Scientist: The target is a bacterial endoribonuclease L-PSP: MRPVRLHAPDAPAPKGFYSPAVRIGNLIFTAGQLPLDPKTGECLRGSVEEQTDLVIRNIKALLETNGSSLEHVVKSTIFIRSTDQWDAVNKVYSRYFENTTPPARGIYCGLDINYGLDIEMEVVAAIAEPEE

The starting nanobody, numbered sequentially along its chain, is: QLQLQESGPGLVKPSETLSLTCTVSGGSVSGIYYDWGWIRQPPGKGLEWIGHISFYGYTFYNPSLENRVTISVDTSKNQFSLKLSSVTAADTAVYYCARVNIMTREFEHRGQGTLVTVSS

Structure prediction before any mutation:
Amino acid sequence: MRPVRLHAPDAPAPKGFYSPAVRIGNLIFTAGQLPLDPKTGECLRGSVEEQTDLVIRNIKALLETNGSSLEHVVKSTIFIRSTDQWDAVNKVYSRYFENTTPPARGIYCGLDINYGLDIEMEVVAAIAEPEE
Amino acid sequence: QLQLQESGPGLVKPSETLSLTCTVSGGSVSGIYYDWGWIRQPPGKGLEWIGHISFYGYTFYNPSLENRVTISVDTSKNQFSLKLSSVTAADTAVYYCARVNIMTREFEHRGQGTLVTVSS
């Protein structure tokens, strides 16, 4: 079984040597997502709540283009600049996942996030329909 | 072309619930990158933000109103709605629905507005 590079025309375009997401079997692994405008790639320098909201929308767009959804996320990995931001990030995250089976989750604090942003997030999700 | 239209009673008695619906045509309320929201303008005053909602029910409310406000989406009818409980004369205003730009938080494609008067 070989990994398949996925496409996400409605989410921010990758700017380097990596795939925006990769599928193997029924699982999708996303690259780390940043709070970037999906059309222009410009950074959203708003509150950490606003940045978390946009990051999750970018993940959602990436998954839905590829036969998945936030309801099918099995693992969330979240990187934030400071522990002081944990409650704000958790509040926004929880609203997006409150009607799902909550994913396994790691939140890691104390990081320099690219472009001086406050959050980066990646997920592993299942495809809604088995492929094989 | 995207169009938004407010509907609902123009007169509400004090202590009752104000209820408005916004019907969206020429676009979808379930778009990932747009929120849908309500603003109001009391007589002789500036615009006041009420709140906005995404397709999955994620909401941001004005803190001064949050205990009385509910915004919801009905994707099957391509509508979203406002309920404001326990109204007083201070809630008399022209109410507008709009699409919200999530990058700037600006309200765009605002509807025509509907006057709601709170009176005995």
């Amino acid at each position: 079984m070989r990994p398949v590079r996925l496409h996400a025309p409605d989410a921010p375009a990758p700017k380097g040597f990596y795939s925006p997401a990769v599928r193997i079997g029924n699982l999708i692994f996303t690259a780390g997502q940043l709070p970037l405008d999906p059309k222009t790639g410009e950074c959203l320098r708003g509150s950490v709540e606003e940045q978390t909201d946009l990051v999750i929308r970018n993940i959602k767009a990436l998954l839905e283009t590829n036969g998945s959804s936030l309801e099918h996320v099995v693992k969330s990995t979240i990187f934030i600049r400071s522990t002081d931001q944990w409650d704000a990030v958790n509040k926004v995250y929880s609203r997006y996942f409150e009607n799902t089976t909550p994913p396994a989750r790691g939140i890691y604090c104390g990081l320099d996030i690219n472009y001086g942003l406050d959050i980066e997030m990646e997920v592993v999700a299942a495809i809604a329909e088995p492929e094989e | 072309q995207l169009q938004l239209q407010e509907s609902g009673p123009g007169l509400v008695k004090p202590s009752e619930t104000l209820s408005l619906t916004c019907t969206v045509s020429g676009g979808s309320v379930s778009g990932i990158y747009y929120d849908w929201g309500w603003i109001r303008q009391p007589p002789g005053k500036g615009l006041e933000w009420i709140g906005h909602i995404s397709f999955y029910g994620y909401t941001f409310y004005n803190p001064s109103l949050e205990n009385r406000v509910t915004i919801s989406v009905d994707t099957s009818k391509n509508q979203f709605s406002l309920k404001l409980s326990s109204v007083t004369a201070a809630d008399t205003a022209v109410y507008y629905c709009a699409r919200v730009n999530i990058m700037t938080r600006e309200f765009e494609h605002r509807g025509q507005g509907t006057l709601v008067t709170v009176s005995s």

Colleague: All structures and binding outcomes here are predictions, with no experiments behind them.

Scientist: What happens in the first round, with Tyr33Trp and Ser54His in the binder?

Colleague: Predicted affinity decreases sharply. In the starting design, Tyr33 of CDR1 lies against the target's Pro38, Leu54, Arg57, Asn58 and Ala61, and hydrogen-bonds to Asn58 and the backbone of Asp10 and Arg57. Ser54 of CDR2 only grazes that arginine. Larger rings may crowd this area, but the variant has no reliable pose to confirm it. The starting design remains the current lead.

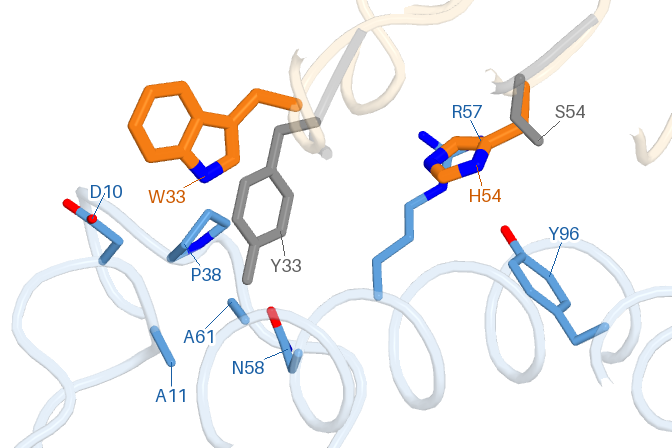
Tyr33Trp and Ser54His are overlaid on the lead's pose near target Pro38, Arg57 and Asn58, with old side chains gray, new ones orange and target residues blue. The close-ups each come from a single predicted structure, whose polar contacts are dashed; only those that persist from model to model count as bonds in the text.

Scientist: How about Asp35Trp with Tyr58Asp?

Colleague: The modelled interface deteriorates badly. Asp35 in CDR1 forms a salt bridge with target Arg57, which tryptophan cannot replace. Tyr58 in CDR2 rests on the target's Asp53, Val92 and Arg95, so aspartate would offer less packing surface and might repel Asp53. Either change could be responsible.

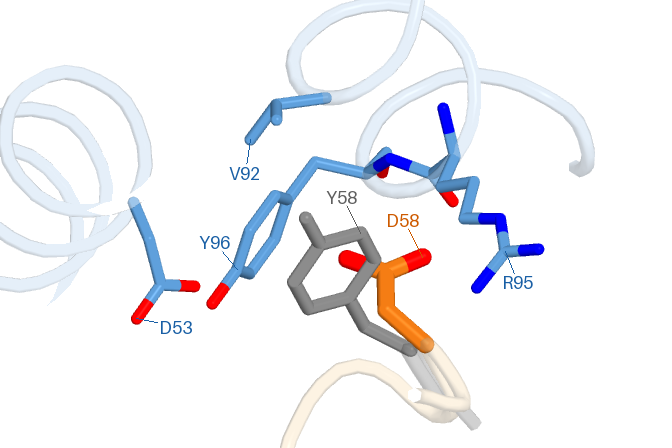
Tyr58Asp is overlaid on the lead's pose beside target Asp53, Val92 and Arg95.

Scientist: And Tyr58Lys with Thr59Ile?

Colleague: That variant is predicted to bind worse. Lysine might complement target Asp53, but it gives up the tyrosine's flat packing face. The binder's Thr59 has a backbone hydrogen bond to target Arg95, which isoleucine could in principle keep. The new placement is too uncertain to tell what survives.

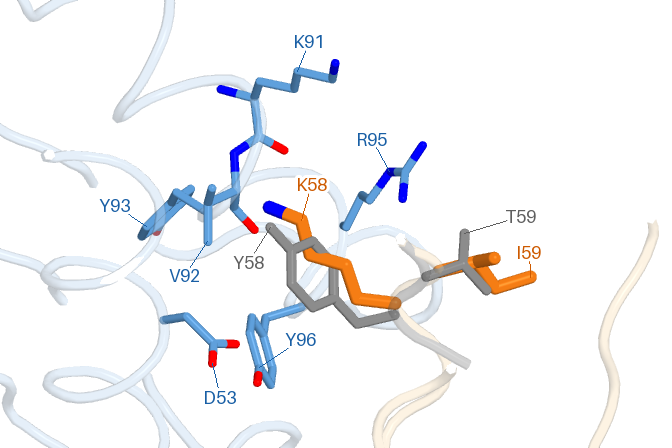
Tyr58Lys and Thr59Ile are superimposed on the lead's pose near target Asp53, Val92 and Arg95.

Scientist: What do Tyr33Gly and Tyr56Arg do?

Colleague: They are strongly disfavored by the calculation. Glycine removes both the ring and the hydroxyl at binder position 33. In CDR2, Tyr56 leans on target Lys60 and hydrogen-bonds to it, whereas arginine would bring a positive charge near that lysine. Lost packing and repulsion are both plausible causes.

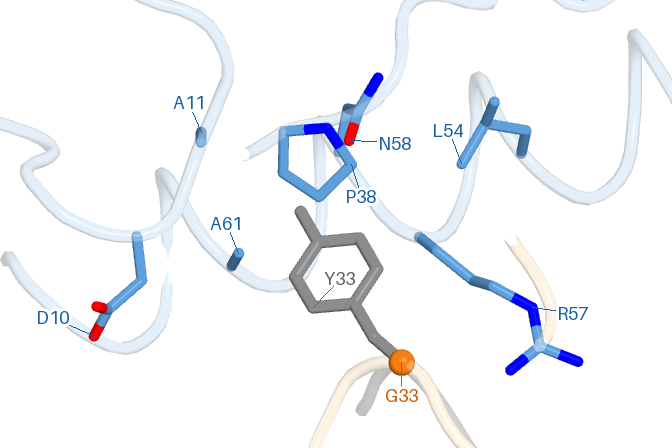
Tyr33Gly is placed on the lead's pose among target Pro38, Leu54, Arg57 and Asn58.

Scientist: Next is Tyr56Thr with Ile102Tyr.

Colleague: Predicted affinity decreases greatly. Threonine may be too short to reproduce the tyrosine's contact with target Lys60. Ile102 in CDR3 sits against target Arg57, where a bulkier ring may fit poorly. Without a dependable model of the new complex, both explanations are tentative.

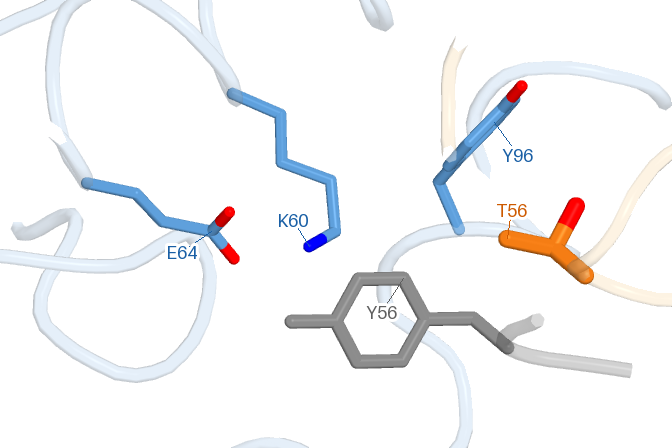
Tyr56Thr appears with target Lys60, Glu64 and Tyr96.

Scientist: How does the binder fare with Ile32Thr and Tyr33Phe?

Colleague: It is predicted to bind much worse. Ile32 in CDR1 contacts the target's Arg57, Lys60 and Ala61, with a backbone hydrogen bond to Arg57. Threonine offers less nonpolar surface for that packing. Phenylalanine keeps the neighboring ring but lacks its hydrogen-bonding hydroxyl, a loss whose separate cost this pair cannot reveal.

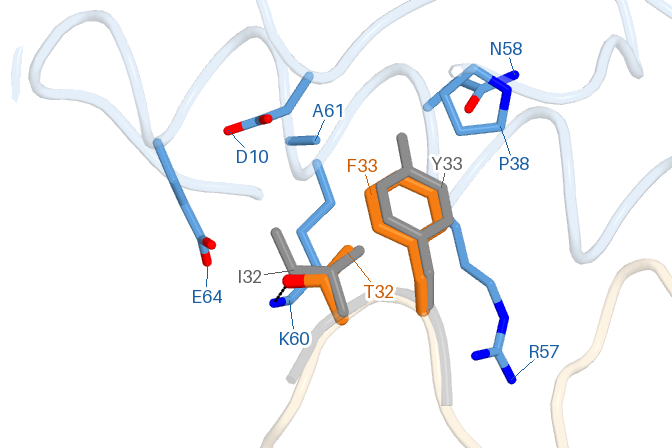
Ile32Thr and Tyr33Phe are shown near target Arg57, Asn58, Lys60 and Ala61.

Scientist: What about Tyr33Trp paired with Tyr56Ser?

Colleague: This is computed to be highly unfavorable. Tryptophan probably cannot match the tyrosine's hydrogen-bond geometry around target Asn58, and serine removes the ring beside target Lys60. The variant's own contacts are unresolved, so the blame cannot be divided.

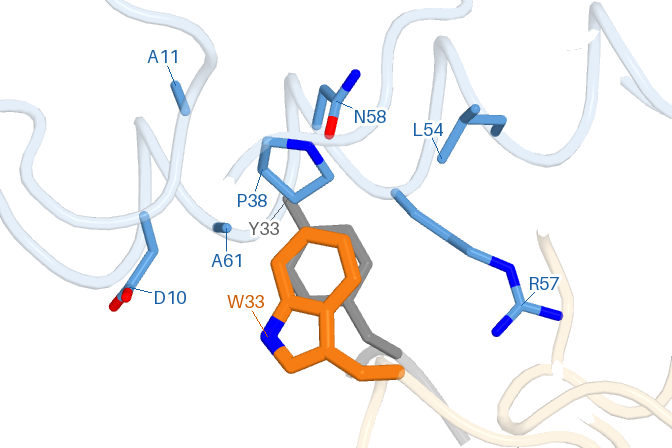
Tyr33Trp is seen with target Pro38, Leu54, Arg57 and Asn58.

Scientist: And Tyr58Phe with Phe60Tyr?

Colleague: The modelled interface deteriorates severely. One CDR2 ring loses its hydroxyl near target Asp53 and Arg95, while another, with no persistent target contact, gains one. The lead's Tyr58 contributes packing that phenylalanine could seemingly supply, so the contacts do not explain so large an effect.

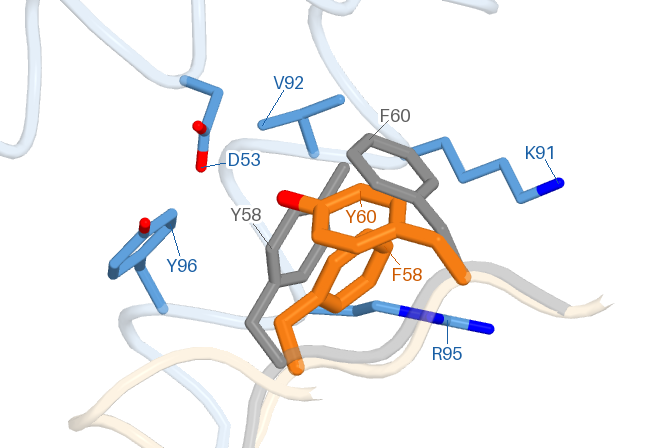
Tyr58Phe and Phe60Tyr are overlaid on the lead's pose with target Asp53, Val92 and Arg95.

Scientist: This round combines Ile32Thr and Tyr33Trp.

Colleague: The calculation disfavors it heavily and finds no convincing pose. Both original side chains lie against target Arg57 and Ala61. Shrinking one while enlarging the other may spoil the fit of CDR1 along that helix.

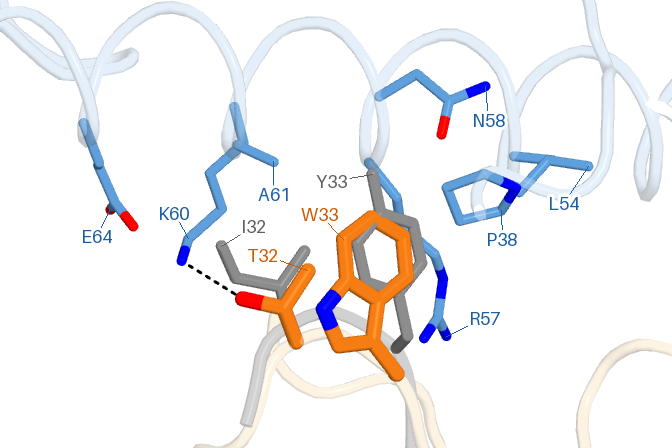
Ile32Thr and Tyr33Trp appear beside target Arg57, Asn58, Lys60 and Ala61.

Scientist: What comes of Tyr58Phe with Met103Trp?

Colleague: A large decrease in predicted affinity. Met103 in CDR3 nestles against the target's Asp37, Leu44 and Leu54, and a rigid indole may not fit where flexible methionine does. However, both variants containing Tyr58Phe fare poorly, so that change could also contribute.

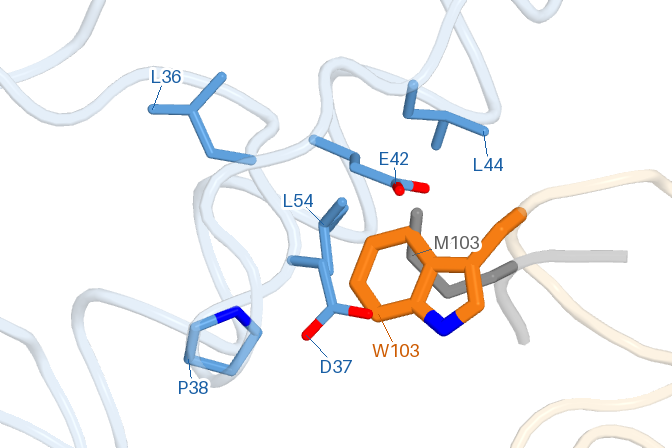
Met103Trp is shown among target Asp37, Leu44 and Leu54.

Scientist: How about Tyr33Ser and Asp35Tyr?

Colleague: Together they are computed to be very unfavorable. Serine has a hydroxyl but lacks the ring that holds it out toward target Asn58. Tyrosine at binder position 35 removes the charge that pairs with target Arg57. CDR1 probably loses both packing and electrostatic attraction.

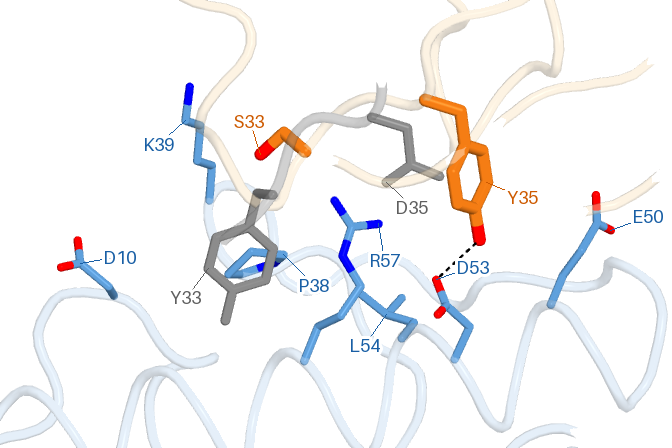
Tyr33Ser and Asp35Tyr are drawn with target Pro38, Asp53, Leu54 and Arg57.

Scientist: And Thr59Asp with Arg105Asn?

Colleague: Predicted affinity is essentially unchanged, and neither change is kept. The binder adopts a different pose. In place of Thr59's backbone hydrogen bond to target Arg95, Asp59 makes a backbone hydrogen bond and a salt bridge to target Lys39. In CDR3, Arg105's packing and salt bridge with target Glu50 disappear, and asparagine finds no lasting partner. One charge pair may compensate for the other, though the altered pose complicates that reading.

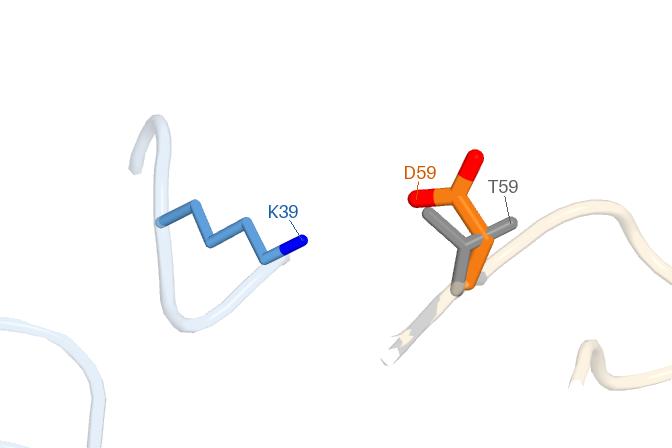
Thr59Asp is shown with target Lys39, with the old binder superimposed on the new pose.

Scientist: What do Ser54Ala and Met103Leu give?

Colleague: A design predicted to bind far worse. Alanine removes a hydroxyl that only brushes target Arg57. Leucine stays hydrophobic but is shorter and branched, and might fit less well against target Leu44 and Leu54. The contacts offer little explanation for the size of the drop.

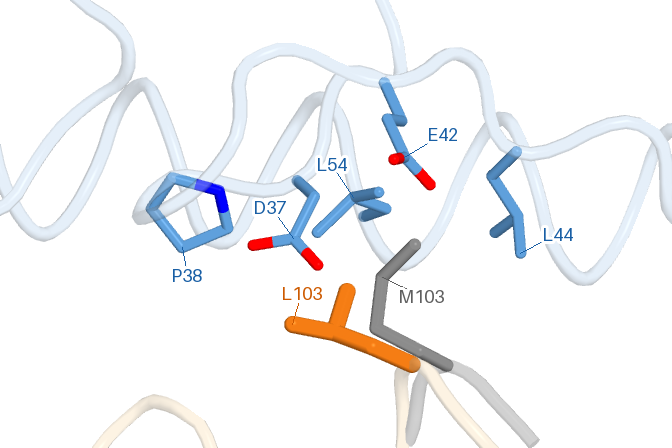
Met103Leu appears near target Asp37, Leu44 and Leu54.

Scientist: Next is Tyr56Ser with Arg105Tyr.

Colleague: The modelled interface deteriorates, so the starting design is still the current lead. Serine gives up the ring against target Lys60, and neutral tyrosine cannot form arginine's salt bridge with target Glu50. Either loss could matter, but the new arrangement is uncertain.

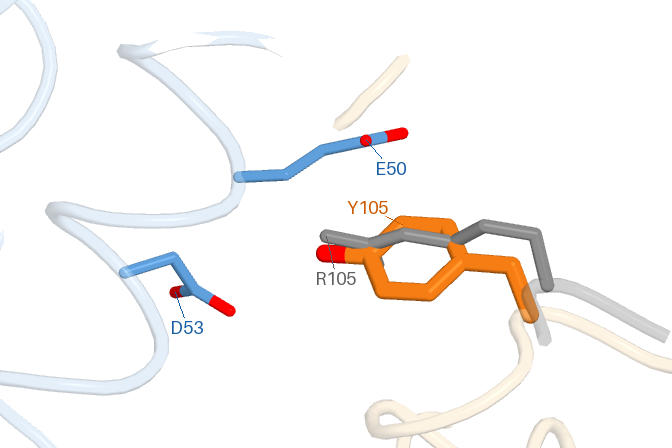
Arg105Tyr is overlaid on the lead's pose beside target Glu50 and Asp53.

Scientist: What about Tyr34Glu with Tyr56Gly?

Colleague: Predicted affinity increases greatly, and this becomes the current lead. Position 34 in CDR1 only skims target Arg57, before and after. Gly56 gives up the tyrosine's contacts with target Lys60, and its backbone instead hydrogen-bonds to target Arg95 and Tyr96. Glycine's small size and flexibility may let CDR2 settle against that helix in a way that serine, threonine and arginine do not, although each comes with a different companion change, and Tyr34Glu may contribute here.

Elsewhere, the binder's Ser54 gains a hydrogen bond to target Asp53, and its Tyr58 reaches target Lys91. There are apparent costs too: the binder's Asp35 approaches the like-charged target Asp53, while its Ile102 and Met103 lose contact with target Arg57 and Leu54, respectively.

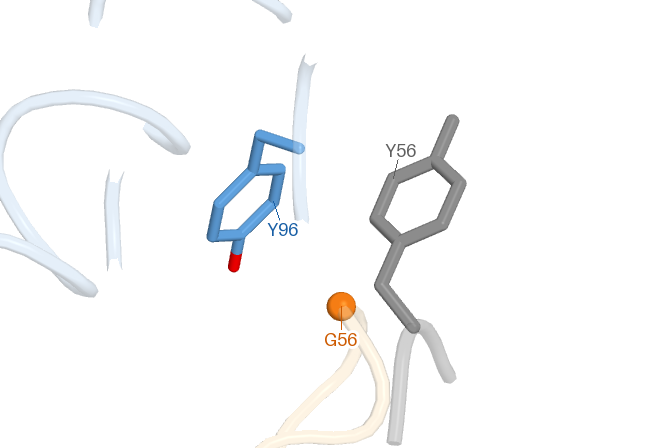
Tyr56Gly is shown beside target Tyr96, with the old binder superimposed on the new pose.

Scientist: On that lead, what do Gly57Glu and Tyr58Leu do?

Colleague: The modelled interface improves, and both changes are carried forward. Gly57 in CDR2 has a backbone hydrogen bond to target Arg95, whereas glutamate lies along that arginine and forms a salt bridge. The binder's Tyr58 touches target Glu49, Lys91, Val92 and Arg95, but leucine keeps only Glu49, which the binder's Phe60 stops contacting. The new charge pair may outweigh the lost packing, and leucine may make room for it, but neither change is assessed alone.

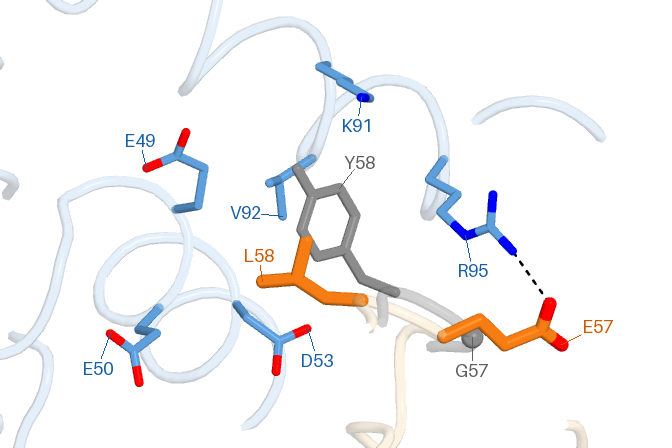
Gly57Glu and Tyr58Leu are drawn with target Glu49, Lys91, Val92 and Arg95.

Scientist: Which design ranks highest overall?

Colleague: The one carrying Tyr34Glu, Tyr56Gly, Gly57Glu and Tyr58Leu. It has a confidently modelled interface and is predicted to bind far better than the start.

Its sequence is: QLQLQESGPGLVKPSETLSLTCTVSGGSVSGIYEDWGWIRQPPGKGLEWIGHISFGELTFYNPSLENRVTISVDTSKNQFSLKLSSVTAADTAVYYCARVNIMTREFEHRGQGTLVTVSS

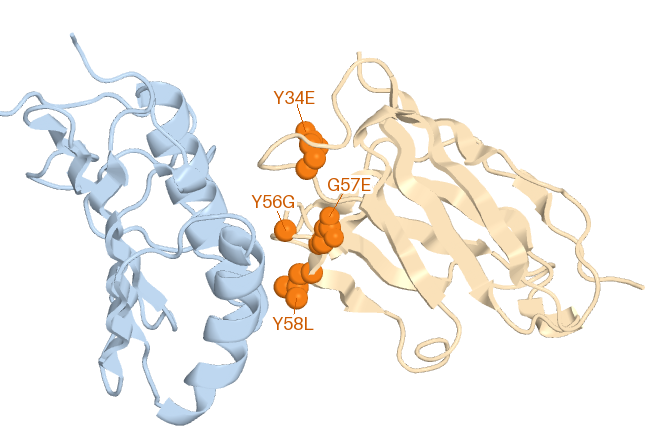
The whole final complex shows the target in pale blue and the binder in pale orange, with side chains that differ from the start as orange spheres.

Scientist: So what does this target want from a binder?

Colleague: The predictions favor close packing on the target helix bearing Arg57. In CDR1, that means hydrophobic Ile32, Tyr33 with its ring and its hydrogen bond to target Asn58, and acidic Asp35 paired with target Arg57.

In CDR2, they favor small, polar Ser54 at target Asp53 and aromatic Phe55 against target Arg57, Lys60 and Tyr96. Gly56 offers its backbone to target Tyr96, acidic Glu57 meets target Arg95, and nonpolar Leu58 and Phe60 rest on target Glu49 and Glu50.

In CDR3, the favored design sets hydrophobic Ile102 on target Leu54 and flexible Met103 against target Asp37, Glu42 and Leu44. Basic Arg105 pairs with target Glu50, although one alternative pose manages about as well as the start without it.

The calculations argue against replacing the binder's Ile32, Tyr33 or Met103, or putting an aromatic ring in place of its Asp35. Because every change comes in a pair, these cautions are inferences, best supported for Tyr33, where every variant with a larger, smaller or hydroxyl-free side chain is predicted to bind far worse.